# Designing a nanobody against a Knr4/Smi1-like protein

The target is a Knr4/Smi1-like domain-containing protein from Xanthomonadales.

Target sequence: MNTLSAIAEIEKTFGFKLPAHYRLFLTERSDDLVESIEIDALVDWARGPTATVDCLYSGKSILQNDASGCSCDRERRMLIIGYSVFGAYLYLCWAQEQLGRIFFREPFQDGTYYLVANSFKDFLARSRPIVYNDEA

Starting nanobody, numbered sequentially rather than by an antibody scheme: QVQLQESGGGLVQPGGSLRLSCAASGSFSSYVNWGWYRQAPGKQREPVAISVRTGRLVYAEPVKGRFTISRDNAQNKVYLQMNSLKPEDTAVYYCWLHNLDPLSHSWGQGTQVTVSS

Computed backbone of the complex, before any changes:
Amino acid sequence: MNTLSAIAEIEKTFGFKLPAHYRLFLTERSDDLVESIEIDALVDWARGPTATVDCLYSGKSILQNDASGCSCDRERRMLIIGYSVFGAYLYLCWAQEQLGRIFFREPFQDGTYYLVANSFKDFLARSRPIVYNDEA
Amino acid sequence: QVQLQESGGGLVQPGGSLRLSCAASGSFSSYVNWGWYRQAPGKQREPVAISVRTGRLVYAEPVKGRFTISRDNAQNKVYLQMNSLKPEDTAVYYCWLHNLDPLSHSWGQGTQVTVSS
């Protein structure tokens, strides 16, 4: 499945058009981006003013997660678009009033959604690579 | 679904050791991050040690050098060896499994670790 076909299937499956910068990100990638990224979040979350992500999913992986029933919080219209090694998820919201906003949620029961960025473009602007020191 | 059961908690003196065990049952893929969180009274749950699916081991800063995580895939268990225990390690320790295919979280019910003289 090519990236354009995956994008079309995502839009059909969830019933919304992907925001332009996120659509472009998915178009350019056939595989997940497995890279540790630190983000300056818009709202402080439980562990401070930054959040971490260790994977951003390709369109293929989003569809694979959906086929397994594990792609989203459908009630809140939050699409899982990435994760951290600590089990937190990164979400793109598709609720009309918050369309394209990026959220982060801890893996706790009753975990709160924390606003990270107002768009995927804003998310990229807030992000930087992390160098892990633990292997030393 | 995956079910997790912790064991090995208890009361120990400062400087002592405990070994926590977590057994997994049910169906899950080999694409998992698996490890331990803890929650002290009045505090948020925090990560302790994670065995990443790639084999990388990640530790929270307060436990580095004192705690060791290990995984036994043949027995579907993960362990946390806790040495040089301090009163600030007193918490409920939760086993946690993050299945990456299909994507899901599983939590154990927790095991109490109390470090006091």

All structures and binding outcomes here come from computation, not from experiment.

## 1. His105 to Ile

The starting nanobody is the first baseline. It has no reliably modelled position on the target, so no contacts can be assigned to its CDR3 residue His105, which here becomes isoleucine. Predicted affinity falls. The mutant cannot be placed reliably either, leaving the decline unexplained.

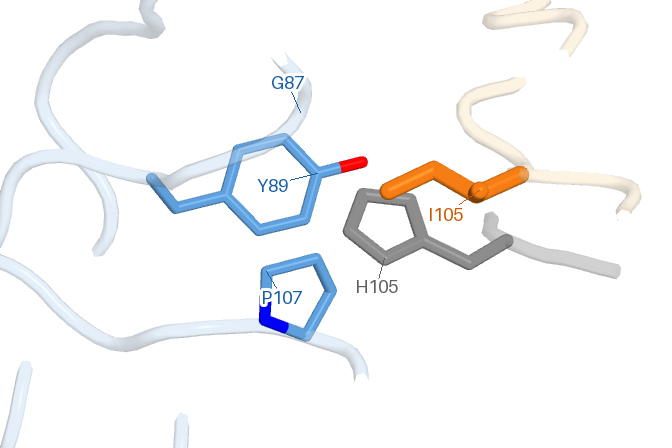
Binder His105 to Ile, with the old side chain in gray, the new one in orange, and target Gly87, Tyr89 and Pro107 in blue. Dashes in these pictures mark polar contacts in a single prediction; the discussion ignores those that don't recur across predictions.

## 2. Leu103 to Thr

Binder Leu103, another CDR3 residue whose partners are undefined, gives way to the smaller, more polar threonine. The mutation is computed to be unfavorable. The complex remains too uncertain to suggest a reason, and leucine stays.

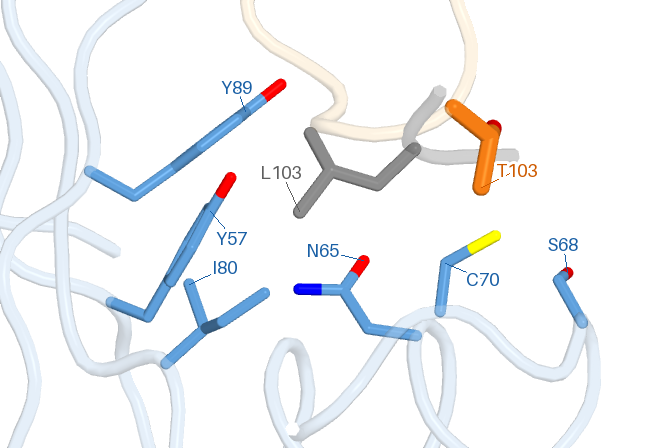
Binder Leu103 to Thr, shown with target residues including Asn65, Cys70, Ile80 and Tyr89.

## 3. Asn99 to Asp

Replacing binder Asn99 with aspartate adds a negative charge to CDR3 with little change in shape, at a position with no established contacts. Predicted affinity falls below the baseline. There is still no dependable interface to interpret, and the mutation is dropped.

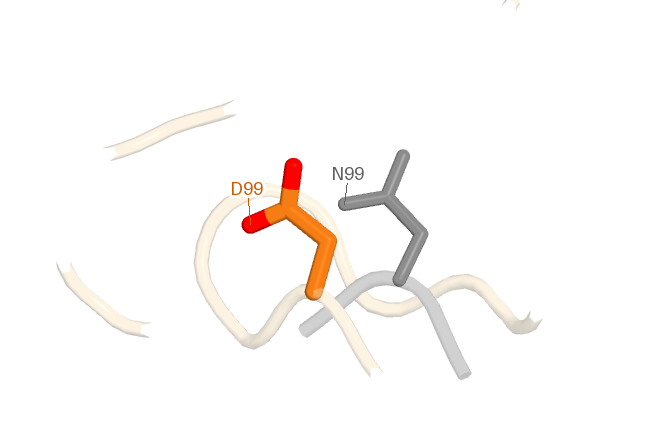
Binder Asn99 to Asp, with no target residue near enough to draw.

## 4. Pro102 to Arg

Binder Pro102 in CDR3, likewise without defined contacts, becomes a long, positively charged arginine. Predicted affinity rises, and this mutant becomes the baseline.

The nanobody now takes up a credible position on the target, although Arg102 itself only grazes target Ser68 and Cys70. Because proline restricts the backbone, its removal may let neighboring loop residues settle against the target. The benefit need not come from the arginine's own contacts.

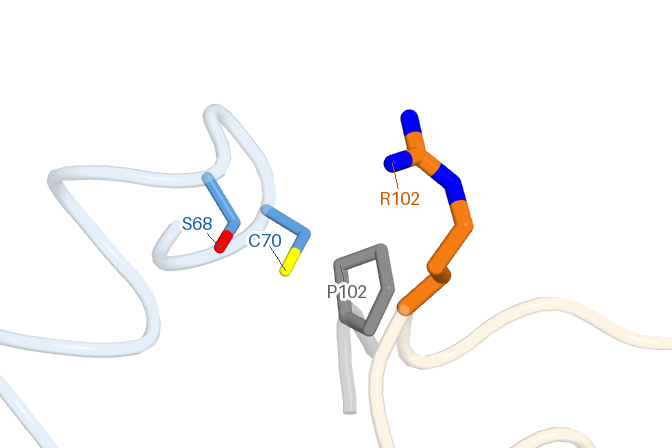
Binder Pro102 to Arg beside target Ser68 and Cys70.

## 5. Asp101 to Asn

In the new baseline, binder Asp101 in CDR3 makes only glancing contact with target Cys70. Asparagine preserves its size but removes its charge. The mutation is computed to be strongly unfavorable, and the complex loses its defined arrangement. So faint a contact does not explain the loss; the charge may instead help organize the loop.

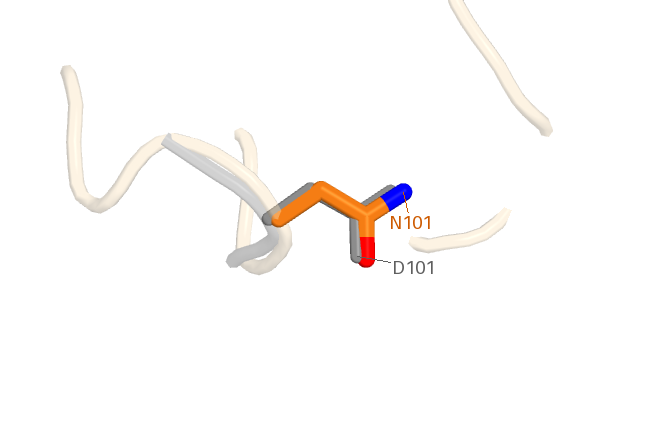
Binder Asp101 to Asn, with no target residue within drawing range.

## 6. His98 to Ile

Binder His98 in CDR3 rests against target Gly87 and Tyr89 and forms a hydrogen bond to the tyrosine. With isoleucine in its place, predicted affinity falls sharply. No trustworthy binding geometry remains. The branched hydrocarbon offers neither a flat ring nor a hydrogen-bonding group, and either loss could be responsible.

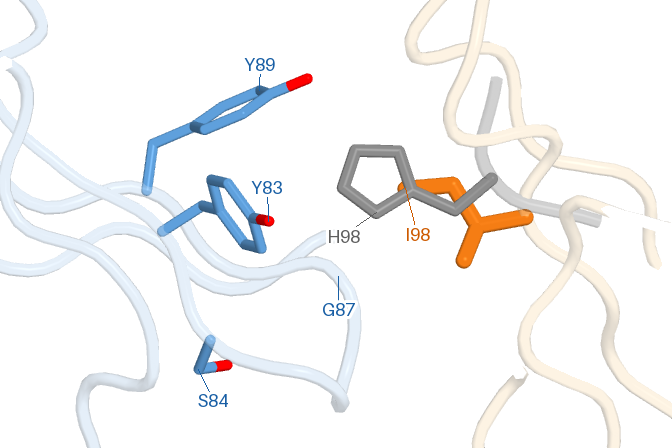
Binder His98 to Ile with target Tyr83, Ser84, Gly87 and Tyr89.

## 7. Leu103 to Thr alongside Arg102

Threonine again replaces binder Leu103, now in the baseline containing Arg102. Here the leucine nestles against target Asn65, Cys70, Ile80 and Tyr89, and its backbone hydrogen-bonds to Tyr89. The mutation is computed to be unfavorable, and the nanobody's placement becomes uncertain. Threonine is probably too short and polar to cover this largely hydrophobic patch.

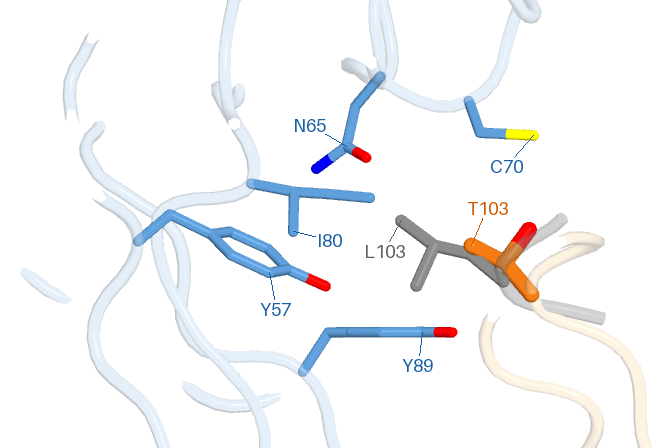
Binder Leu103 to Thr among target Tyr57, Asn65, Cys70, Ile80 and Tyr89.

## 8. Ile50 to Met

Binder Ile50 in CDR2 lies against target Phe86. Methionine keeps the position hydrophobic but is longer and unbranched. Predicted affinity falls steeply, with no convincing complex to inspect. One possibility is that the extra reach and flexibility fit poorly beside the target's aromatic ring.

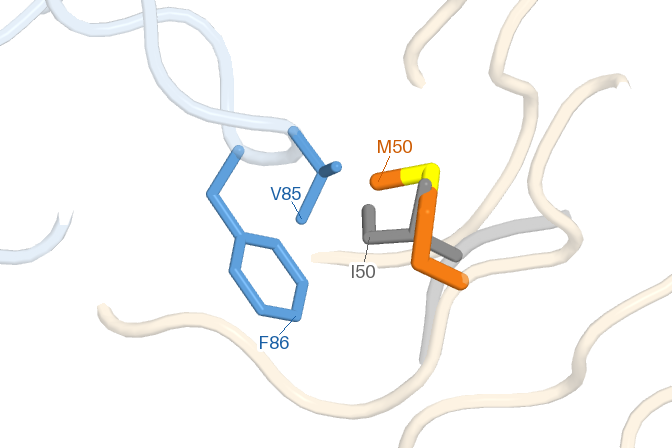
Binder Ile50 to Met next to target Val85 and Phe86.

## 9. Leu103 to Asn

This mutant puts asparagine where binder Leu103 meets target Asn65, Cys70, Ile80 and Tyr89. It is computed to be strongly unfavorable, and its contacts cannot be assigned with confidence. Asparagine resembles leucine in outline, but its amide is costly to bury without hydrogen-bond partners. Together with the threonine result, this suggests a need for nonpolar bulk.

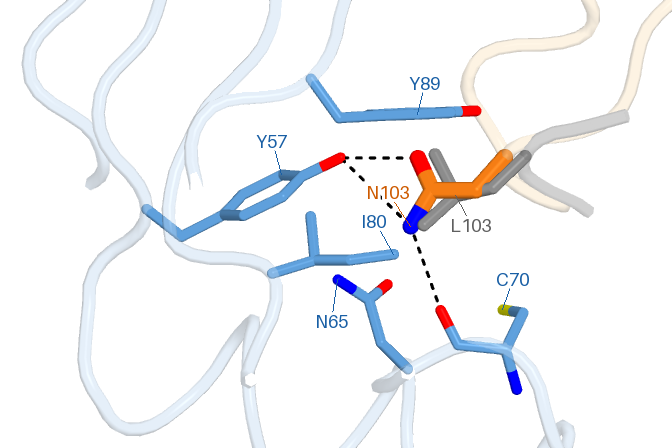
Binder Leu103 to Asn with target Tyr57, Asn65, Cys70, Ile80 and Tyr89.

## 10. Ile50 to Gln

Binder Ile50, the CDR2 neighbor of target Phe86, becomes polar glutamine. Predicted affinity is essentially unchanged, so the baseline keeps isoleucine.

Gln50 touches target Val85 and Phe86 and hydrogen-bonds to the Phe86 backbone. Elsewhere, binder Tyr37 gains contact with target Phe86, while binder Val52 loses contact with target Val85. These changes may cancel out. The hydrogen bond could also explain why glutamine is tolerated when the similarly long methionine is not.

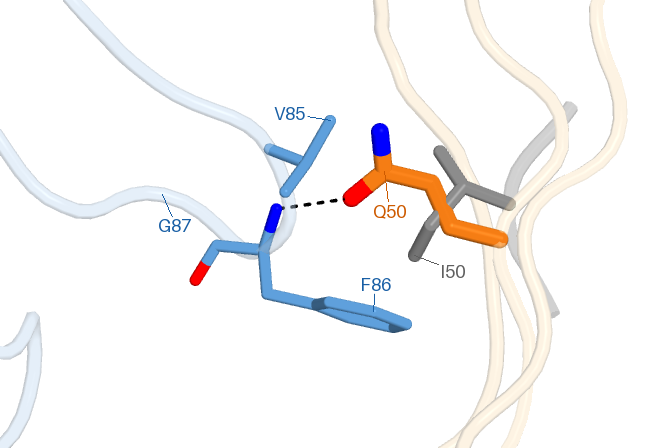
Binder Ile50 to Gln alongside target Val85, Phe86 and Gly87.

## 11. Trp96 to Thr

Binder Trp96 in CDR3 presses against target Phe86 and Gly87. When it is reduced to threonine, predicted affinity falls markedly, and the model no longer settles on a clear binding position. The small side chain probably cannot replace the broad surface of the indole ring.

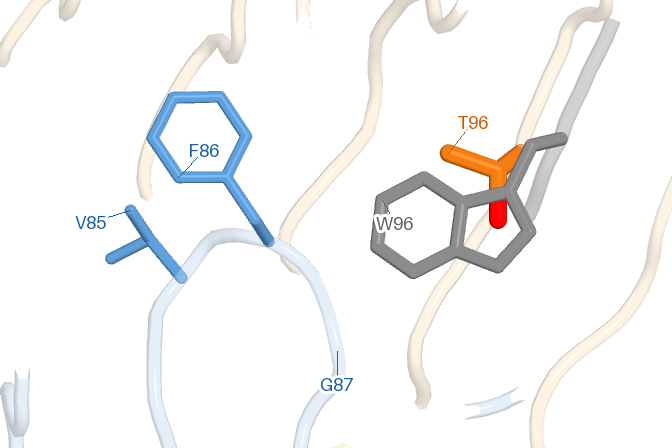
Binder Trp96 to Thr near target Val85, Phe86 and Gly87.

## 12. Val52 to Leu

Binder Val52 in CDR2 contacts target Val85. Leucine adds a carbon and moves the branch point away from the backbone. This mutation is computed to be highly unfavorable and leaves the interface unresolved. Crowding is a plausible cause, since even a conservative substitution can disrupt a close fit.

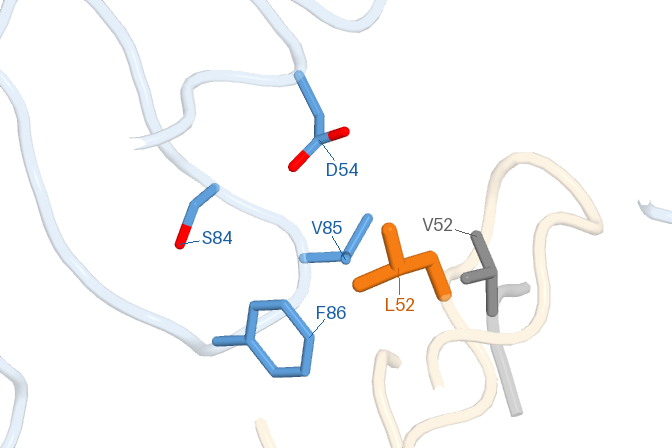
Binder Val52 to Leu, superimposed on the baseline complex, with target Asp54, Ser84, Val85 and Phe86.

## 13. His105 to Leu

In the baseline, binder His105 hydrogen-bonds to the backbone of target Gly87 and sits against both Gly87 and Pro107. On changing it to leucine, predicted affinity falls. The mutant has no dependable orientation on the target. Like the isoleucine tried earlier, leucine lacks both the ring and its polar nitrogens, which may account for the result.

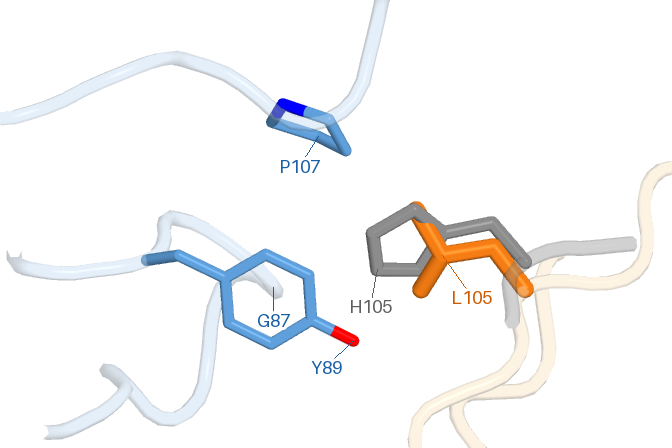
Binder His105 to Leu with target Gly87, Tyr89 and Pro107.

## 14. Ile50 to Val

Valine shortens binder Ile50, which touches target Phe86, by one carbon while keeping the branch next to the backbone. Predicted affinity rises substantially. Val50 joins Arg102 in the new baseline.

Despite being smaller, Val50 contacts both target Val85 and Phe86, and binder framework residue Trp107 now reaches target Pro107. Glutamine also touches Val85 without a net gain, so that contact alone is an unlikely explanation. A compact side chain may instead let the two proteins seat more closely, which would also fit the poor result with methionine.

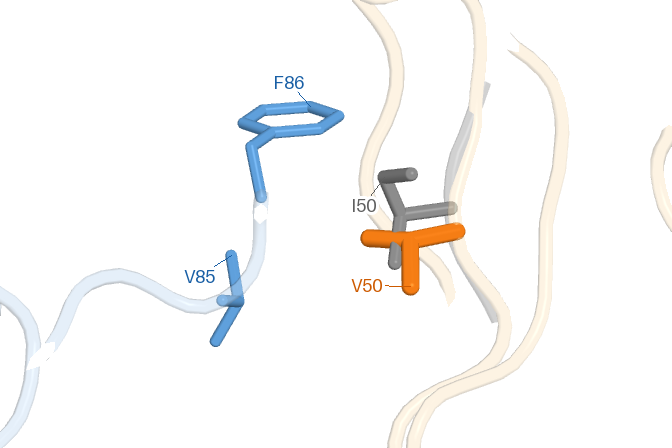
Binder Ile50 to Val beside target Val85 and Phe86.

## 15. His105 to Gln

Binder His105 still touches target Gly87 and Pro107 and hydrogen-bonds to the Gly87 backbone. Its replacement with glutamine is computed to be unfavorable. Gln105 preserves both interactions with Gly87 but loses the contact with Pro107. The hydrogen bond alone therefore seems insufficient: histidine probably suits the site by combining it with a ring that can lie against proline.

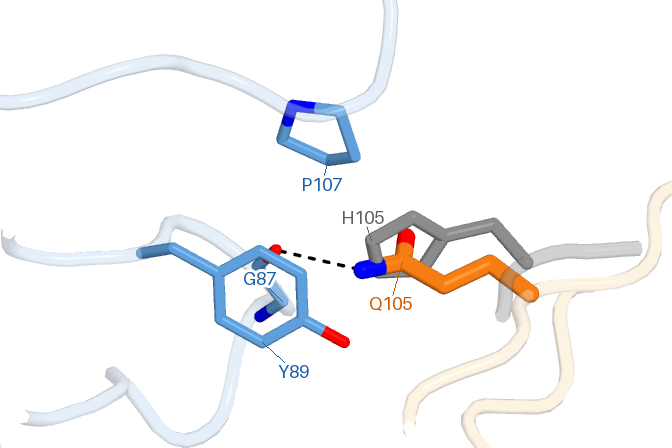
Binder His105 to Gln near target Gly87, Tyr89 and Pro107.

## 16. Asp101 to Trp

Binder Asp101, which just brushes target Ser68 and Cys70 in this baseline, becomes a bulky tryptophan. Predicted affinity falls, and aspartate is retained. Trp101 finds no consistent partner on the target, although binder Leu103 gains contact with target Asn65. As with asparagine, the contacts do not explain the decline, but both mutations remove a negative charge that may support the loop.

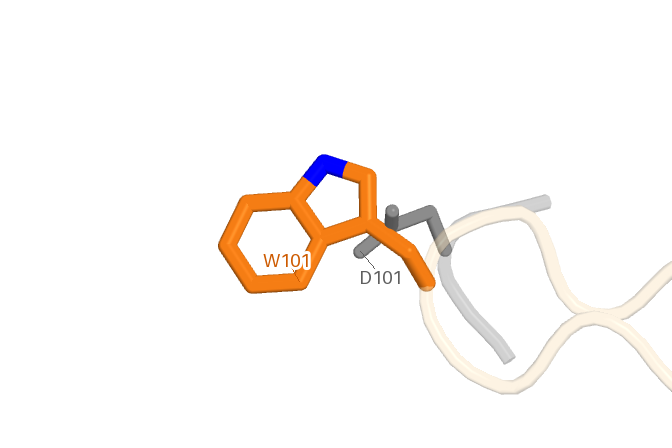
Binder Asp101 to Trp, with no target residue close enough to show.

## The final design

The best design carries two mutations, Pro102 to Arg and Ile50 to Val. Its predicted affinity is far above that of the starting nanobody, though confidence in the modelled interface is only moderate.

Final sequence: QVQLQESGGGLVQPGGSLRLSCAASGSFSSYVNWGWYRQAPGKQREPVAVSVRTGRLVYAEPVKGRFTISRDNAQNKVYLQMNSLKPEDTAVYYCWLHNLDRLSHSWGQGTQVTVSS

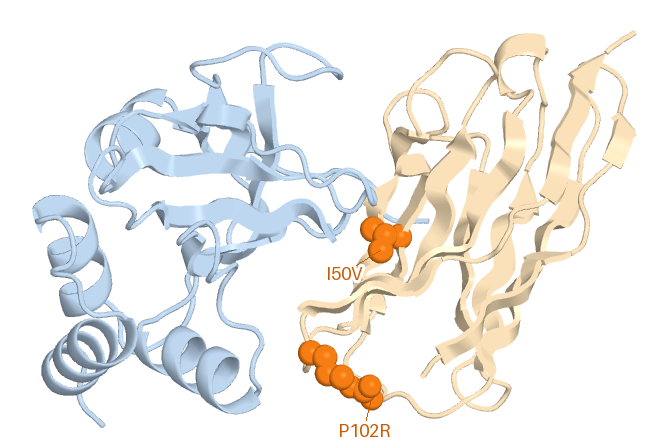
The whole final complex, with the target in pale blue, the binder in pale orange, and the mutated side chains Val50 and Arg102 as orange spheres.

## What this target wants from a binder

The predictions favor a binder that covers target Val85, Phe86, Gly87 and Tyr89. In CDR2, compact valines at binder positions 50 and 52 suit target Val85, with Val50 also meeting Phe86. In CDR3, the preferred residues are a broad aromatic Trp96 against target Phe86 and Gly87, and a hydrophobic Leu103 against target Cys70, Ile80 and Tyr89. Binder His98 and His105 each pair packing with a hydrogen bond, to target Tyr89 and the Gly87 backbone respectively.

Other modelled contacts extend the interface but are untested by mutation. In the binder framework, Tyr37 hydrogen-bonds to the target Phe86 backbone, Tyr37 and Arg45 meet target Phe108, Pro47 touches target Arg47 and Phe86, and Trp107 rests on target Pro107. Binder Arg56 and Val58 reach target Tyr132, and binder Leu100 lies against target Tyr83.

The predictions also favor Asp101 and Arg102 in the binder, perhaps for their effect on loop shape. They argue against proline at 102, loss of the charge at 101, small polar residues at 96 or 103, and replacement of either histidine. In CDR2 they disfavor methionine at 50 and leucine at 52, where a close fit appears to matter more than added hydrophobic bulk.